Engineer: The target is a bacterial VRR-NUC domain-containing protein: MSNGVVEGFNPAKKPKKREFKIEDYLKEQVEKIGGKCYKFVSPGYDGMPDRIVVFSGCVIFVETKRPGKKPRALQKIRLEELQMQGVITAVVSTKKEADFIVDFLSTRYWRT
The starting nanobody, numbered sequentially along the chain, is: QVQLQESGGGLVQPGGSLRLSCAASGRTFSTYNMSWFRQAPGKEREFVAVALRNGGSTFYADSVQGRFTVSRDDAKNTVYLQMNSLKPEDTAVYYCAISRALTLSEDFLYWGQGTQVTVSS

Predicted starting complex, target first:
């Protein structure tokens, strides 16, 4: 998806937009609190979550989706497998959902 | 299939306390995050608290921090919300919700039917 391209050019306008991608937003917000958001690749297993979020000893496997999209059947199976092993997982498709993950990581209440 | 049933709501005076329960039937829920949301008339549903699986961390909305305590009993498939120092602004229908993923998307949460809490003199 292209970054904020508009029809016609107007030199009086100041287009500074990049295409919104939820994964970039999540990464930026995690980095603001001092965490890391890595792309996760598992060559032996299809459908694995596409991000690992790490902050201060907490690890969350995150499946990012465009708004209105849901995990595919295989992706749901992988999330459930991780959950059964005691791993925190999340599905993030909106800024609100990303903000919740970041707030969860940054508040000391998740540590008690 | 999972069924969630909230209980413990009612009418209480300001400064009072209530304990909400949400019992889940069906599958064992040790692998689910169990949470509370609430919705006051004319407002959007808002997050209240979550108890993560495996005796994990709890997390609270700022508006209830220090007054509410969420807990869970995995052997009973039950989550609790102890509400102390209640205020009129806590008046709402309280919903229990479960998910294996940590998300605010209603599409990924399985919801209970709700229990009314009214804080009024």
């Amino acid at each position: 998806m292209s970054n904020g391209v508009v029809e016609g050019f107007n030199p009086a306008k100041k287009p500074k937009k990049r295409e919104f991608k939820i994964e970039d937003y999540l990464k930026e917000q995690v980095e603001k609190i001092g965490g890391k958001c890595y792309k996760f690749v598992s060559p032996g297993y299809d459908g694995m979550p596409d991000r690992i979020v790490v902050f201060s000893g907490c690890v969350i496997f995150v499946e990012t989706k465009r708004p209105g999209k849901k995990p595919r059947a295989l992706q749901k199976i992988r999330l459930e497998e991780l959950q059964m092993q005691g791993v925190i997982t999340a599905v993030v498709s909106t800024k609100k959902e990303a903000d919740f993950i970041v707030d969860f990581l940054s508040t000391r209440y998740w540590r008690t | 299939q999972v069924q969630l049933q909230e209980s413990g709501g009612g009418l209480v005076q300001p400064g009072g306390s209530l304990r909400l329960s949400c019992a889940a039937s069906g599958r064992t829920f040790s692998t689910y995050n169990m949470s509370w949301f609430r919705q006051a008339p004319g407002k959007e549903r808002e997050f209240v608290a979550v108890a993560l699986r495996n005796g994990g961390s709890t997390f609270y909305a700022d508006s209830v921090q220090g007054r509410f305590t969420v807990s869970r009993d995995d052997a009973k498939n039950t989550v609790y919300l102890q509400m102390n120092s209640l205020k009129p602004e806590d008046t709402a229908v309280y919903y229990c919700a479960i998910s294996r993923a940590l998300t605010l998307s209603e599409d990924f949460l399985y919801w209970g039917q709700g229990t009314q809490v009214t804080v009024s003199s």

Analyst: All structures and binding outcomes here are predictions from modelled interfaces, not measurements.

Engineer: What does L52→I + L102→T do to the nanobody?

Analyst: Predicted affinity falls, and no reliable pose emerges. In the start, CDR2's L52 touches target F104, while CDR3's L102 pairs backbones with target T89 and nestles against A90, F100, I101 and F104. Polar threonine may suit that greasy patch poorly, but either edit could be responsible.

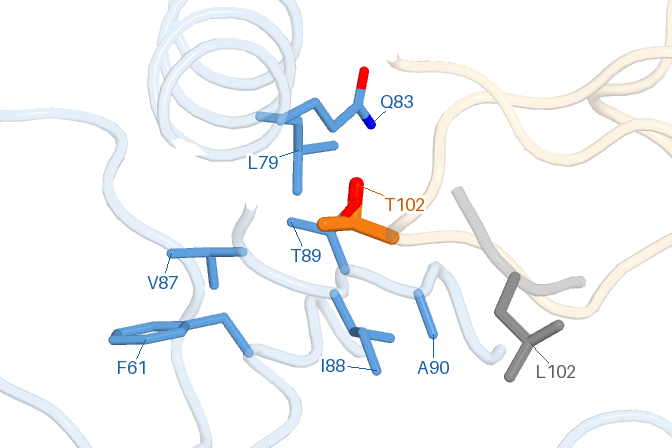
L102→T laid onto the earlier pose near target I88, T89 and A90, with the old side chain gray, the new one orange and target residues blue. The close-ups each come from a single predicted structure, whose polar contacts are dashed; the text counts only contacts that most of the models share.

Engineer: And R53→W + F59→Y, both in CDR2?

Analyst: Predicted affinity increases greatly, making this the baseline. R53 hydrogen-bonds to the backbone of target Q83 and touches G86; tryptophan spreads across Q83, G86 and V87. Y59 stays on target F100, D103 and F104, trading contact with T107 for a hydrogen bond to D103. The broader cover from tryptophan may help, though the edits aren't separated.

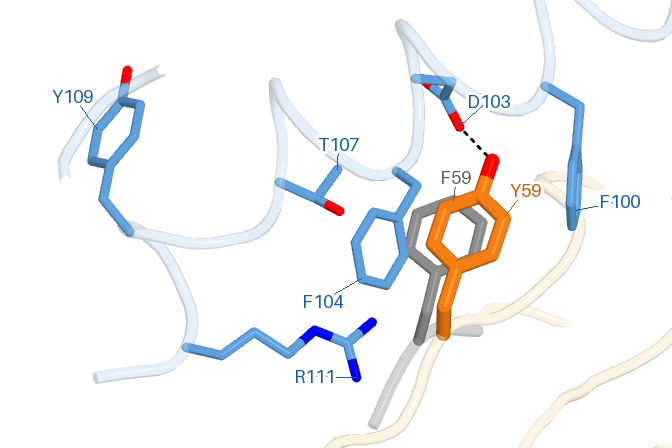
F59→Y beside target F100, D103, F104 and T107.

Engineer: What about S105→Q in CDR3?

Analyst: It underperforms badly in silico. Serine only grazes target E97, whereas glutamine hydrogen-bonds to S93 and E97 and touches V91. But the binder's L52, A101 and L104 lose their hold on target I88, A90 and K96, respectively. The longer side chain seems to gain polar contacts at the expense of packing elsewhere.

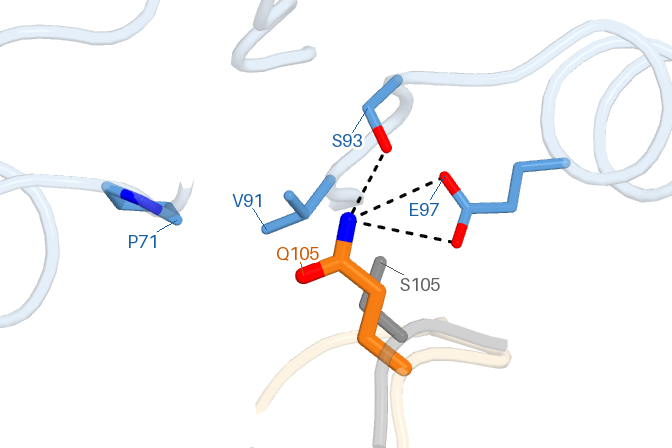
S105→Q with target V91, S93 and E97.

Engineer: How does Y59→F + F108→Y fare?

Analyst: This mutant is more likely to bind, by the model, and becomes the baseline. F59 gives up the hydrogen bond to target D103 and regains T107, while the binder's D62 no longer sits near the like-charged D103. In CDR3, Y108 keeps target P71 and V91 but leaves K76 and L79. Either edit may help, and the hydrogen bond looks dispensable.

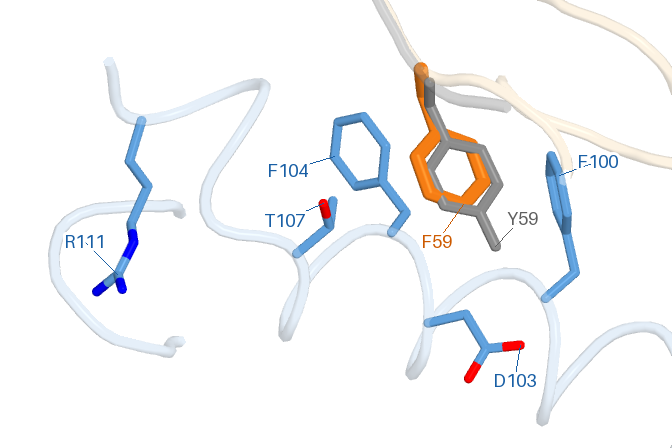
Y59→F against target F100, D103, F104 and T107.

Engineer: Next is L52→M + F59→M.

Analyst: Predicted affinity drops sharply. M52 touches target I88 and F104 just as leucine does, while M59 keeps F100, D103 and F104 but misses T107. Flexible methionine may be a poor substitute for a flat ring on this helix, although the edit at 52 could also contribute.

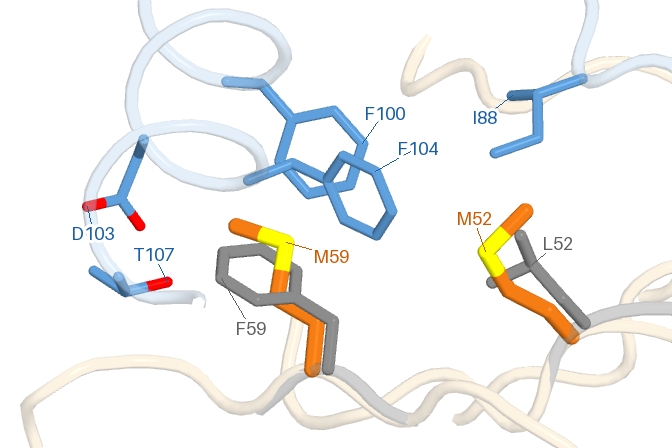
L52→M + F59→M near target I88, F100, F104 and T107.

Engineer: What happens with F59→Y + T103→N?

Analyst: It is far less likely to bind, by the model, which finds no convincing pose. In the baseline, F59 lies on the target helix and CDR3's T103 hydrogen-bonds to the backbone of target V91. Tyrosine at 59 has been accommodated before, so suspicion leans toward asparagine, without proof.

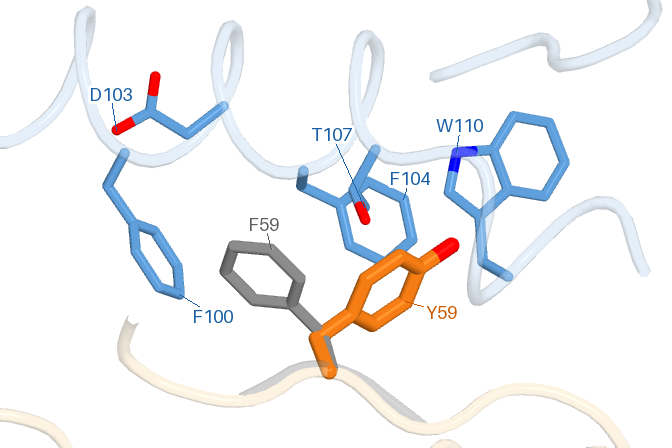
F59→Y laid onto the earlier pose beside target F100, D103, F104 and T107.

Engineer: And W53→S + L102→I?

Analyst: There is a large fall in predicted affinity. Tryptophan covers target Q83, G86, V87 and I88, whereas serine makes no lasting contact. I102 keeps leucine's hydrophobic partners and its backbone bond to target T89, adding I88 and a backbone bond to V91. That points to the missing ring as the likelier cause.

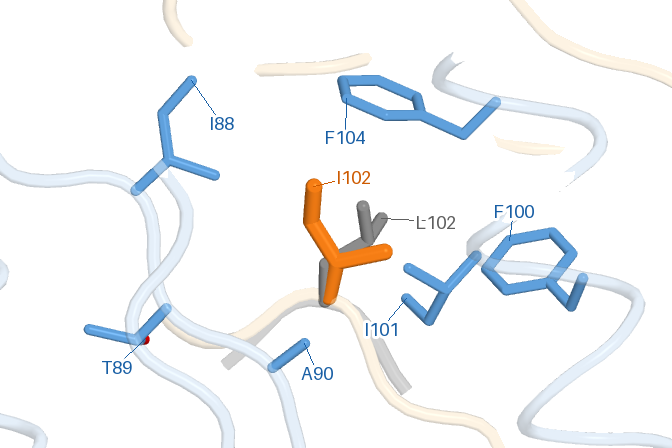
L102→I among target I88, T89, F100, I101 and F104.

Engineer: What does N54→L + T58→N give in CDR2?

Analyst: The mutant underperforms in silico. Position 54 goes from brushing target I88 to resting on G86, and 58 loses its faint contact with W110. CDR3 gains some contacts, but the binder's W53 slips off target V87 and I88, and its L104 leaves K96. Those indirect losses may explain the result.

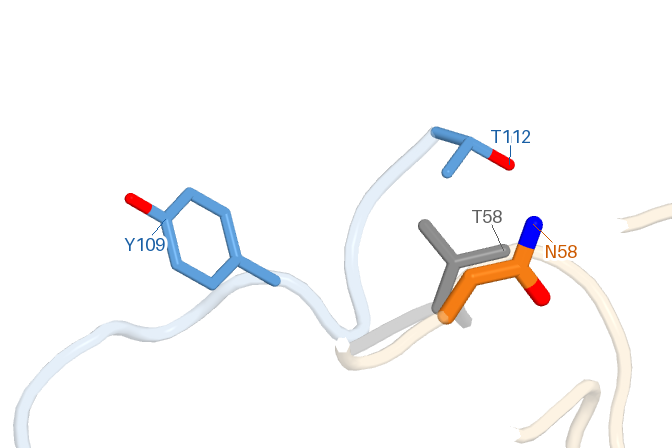
T58→N near target Y109 and T112.

Engineer: How about F59→V alone?

Analyst: Predicted affinity decreases steeply. Phenylalanine spans target F100, D103, F104 and T107, but valine reaches only F104, and the binder's W53 also loses target V87. Being hydrophobic is apparently not enough here; the side chain needs reach and breadth too.

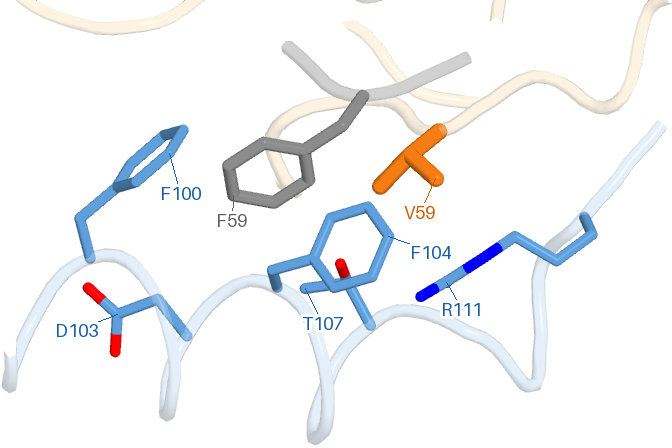
F59→V facing target F100, D103, F104 and T107.

Engineer: And A101→L in CDR3?

Analyst: It outperforms the baseline in silico and replaces it. Alanine touches only target A90, while leucine extends over L79, T89, A90 and V91. The binder's R100 also gains a hydrogen bond to target Q83, and L102 picks up I88. Leucine probably fills space left empty along the target strand.

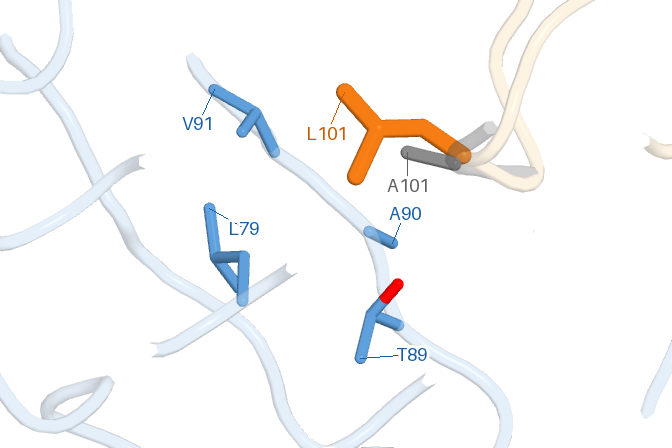
A101→L with target L79, T89, A90 and V91, the old binder laid onto the new pose.

Engineer: What comes of F59→Y + L102→V?

Analyst: By the model, binding is much less likely. The pose shifts, leaving Y59 on target F104 and T107 but off F100 and D103. V102 keeps the backbone bond to target T89 yet no longer reaches I101, and the binder's T31 and R100 lose their hydrogen bonds to Q83. Valine may be too short, though tyrosine could share the blame.

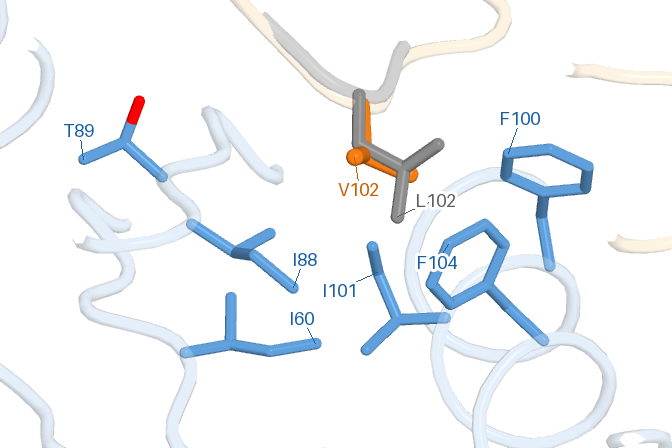
L102→V with target I88, T89, F100, I101 and F104.

Engineer: Next, L104→I + S105→T in CDR3.

Analyst: Predicted affinity rises, and both edits enter the baseline. Isoleucine lies against target K96, E97 and F100, as leucine does, while threonine turns serine's glancing contact with E97 into a hydrogen bond. The binder's N54 also bonds to the backbone of target G86, and Y108 reaches K70. These beta-branched side chains may steady the loop.

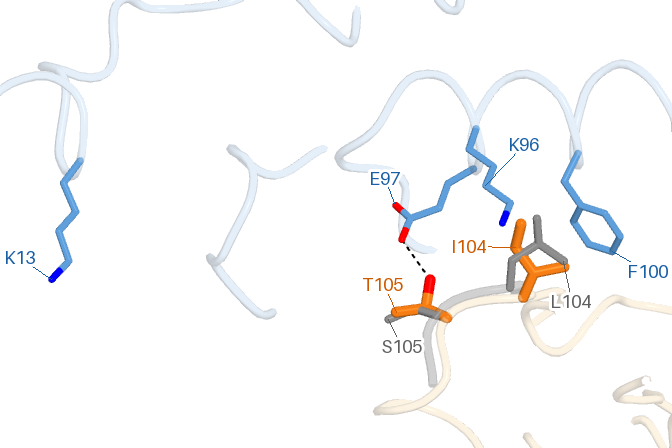
L104→I + S105→T beside target K96, E97 and F100.

Engineer: What about W53→E + T103→I?

Analyst: It underperforms heavily in silico, with no dependable pose. Glutamate puts a charge where tryptophan covers the largely nonpolar surface at target G86, V87 and I88. The binder's T103 only skims target F100 in this baseline, but may help shape CDR3, so either edit could be the cause.

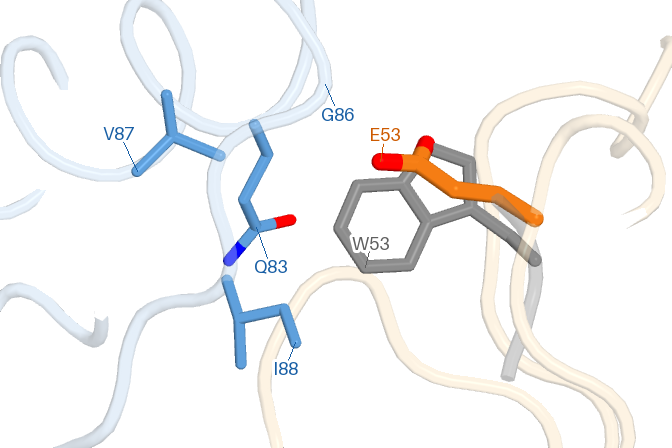
W53→E near target Q83, G86, V87 and I88.

Engineer: And F59→V + L102→G?

Analyst: Predicted affinity plunges, and again the model cannot settle on a pose. Valine at 59 is already costly alone. Glycine also removes the side chain that sits among target I88, F100, I101 and F104, which probably compounds the loss.

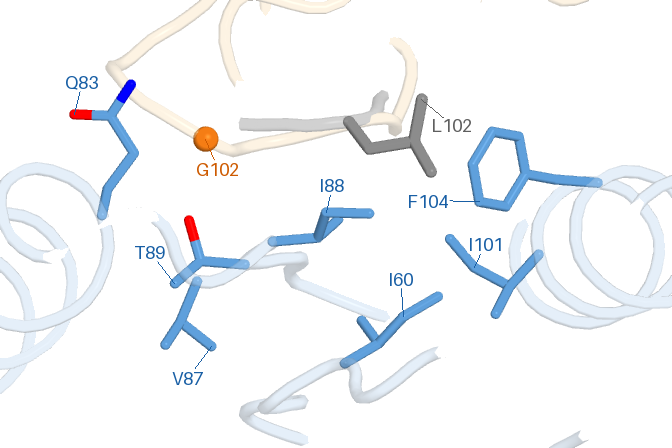
L102→G laid onto the earlier pose near target I88, T89, I101 and F104.

Engineer: How does T31→S + L101→F do?

Analyst: The model makes it far less likely to bind. In CDR1, S31 keeps the backbone bond to target Q83 but loses threonine's contact with M84. F101 stays on target T89 and V91 while trading A90 for L79, and the binder's N54 loses its bond to G86. The ring may be too bulky, though the lost methyl at 31 could matter too.

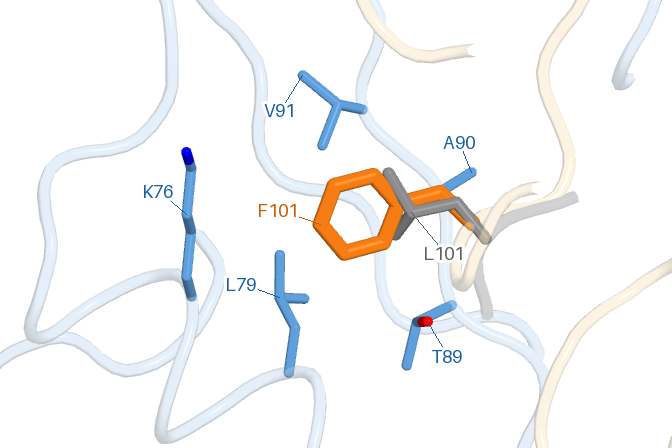
L101→F among target L79, T89, A90 and V91.

Engineer: What about Y32→F + I104→L?

Analyst: Predicted affinity decreases. CDR1's Y32 has no stable target contact, and phenylalanine merely brushes target Q83. Leucine at 104 meets the same target K96, E97 and F100 as isoleucine. The contacts don't explain this result.

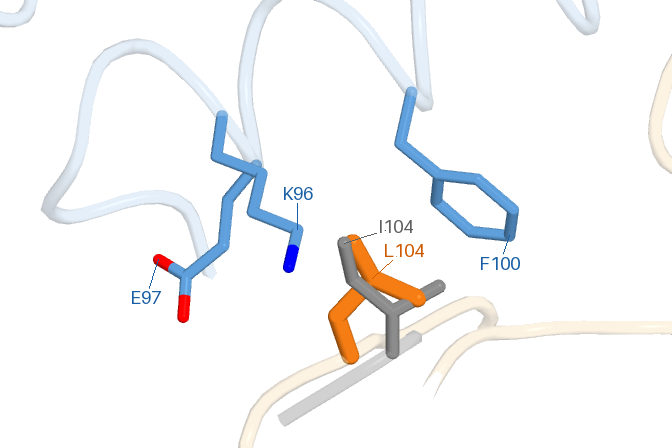
I104→L against target K96, E97 and F100.

Engineer: And S57→D + I104→G?

Analyst: Predicted affinity falls a long way. In CDR2, aspartate turns serine's hydrogen bond to target R108 into a salt bridge. Glycine, however, gives up the packing on target K96, E97 and F100, only grazing V91 and E97, and the binder's Y108 loses K70 and V91. Lost packing and a looser loop plausibly outweigh the charge pair.

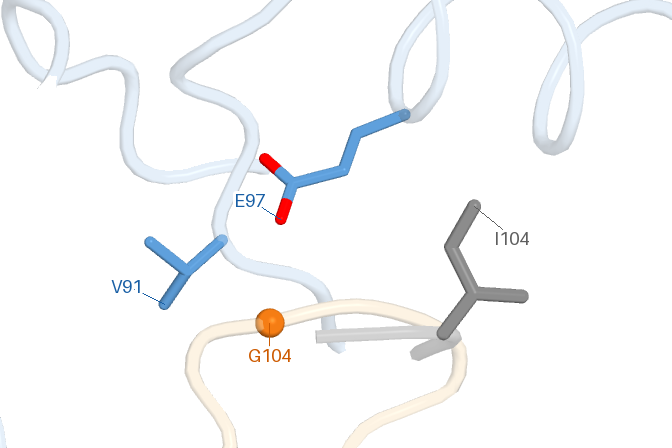
I104→G near target V91 and E97, the old binder laid onto the new pose.

Engineer: What does W53→Y + Y108→D do?

Analyst: Predicted affinity is essentially unchanged, and the baseline stays. Y53 hydrogen-bonds to the backbone of target Q83 and touches G86, but leaves V87 and I88. D108 exchanges packing on target K70, P71 and V91 for a salt bridge with K70, while the binder's T31 and R100 lose their bonds to Q83. Gains and losses may cancel.

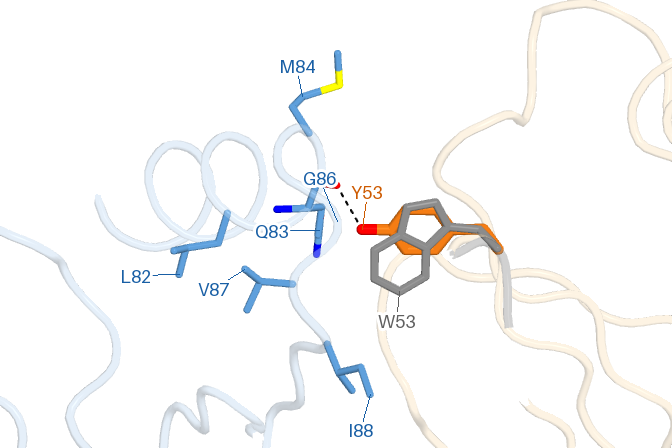
W53→Y beside target Q83, G86, V87 and I88.

Engineer: Which design comes out best overall?

Analyst: The one carrying R53→W + A101→L + L104→I + S105→T + F108→Y. It far outperforms the start in silico, with a confidently modelled interface: QVQLQESGGGLVQPGGSLRLSCAASGRTFSTYNMSWFRQAPGKEREFVAVALWNGGSTFYADSVQGRFTVSRDDAKNTVYLQMNSLKPEDTAVYYCAISRLLTITEDYLYWGQGTQVTVSS

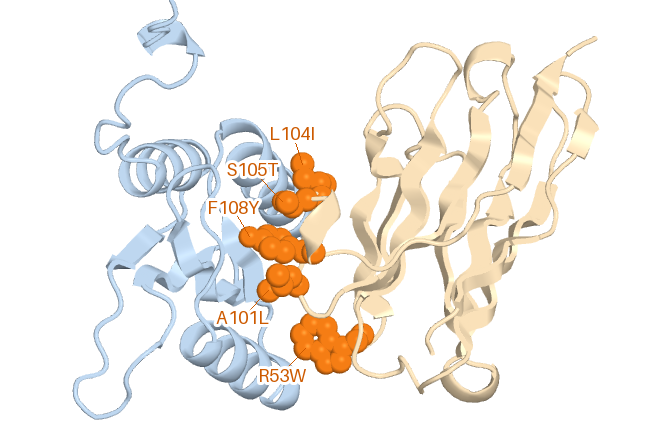
The whole final complex, with the target pale blue, the binder pale orange and side chains that differ from the start as orange spheres.

Engineer: So what does this target want from a binder?

Analyst: The predictions favor hydrophobic cover of the target's I88–V91 stretch and its F100–F104 helix face. Single edits give the clearest evidence: binder position 59 prefers a broad ring, as in phenylalanine, to valine, and 101 prefers leucine to alanine. Mutants with paired edits suggest keeping an aromatic at 53 over target Q83 and G86, leucine at 102 with its backbone bonded to target T89, and isoleucine at 104 followed by a small hydroxyl side chain facing target E97. Position 108 seems more tolerant, with either a ring or an acid near target K70.

The predictions argue against glutamine at 105 and, less directly, against shrinking 53, 102 or 104, putting an acid at 53 or enlarging 101 to a ring. An added hydrogen bond or salt bridge is no guarantee of higher predicted affinity when packing is lost along with it.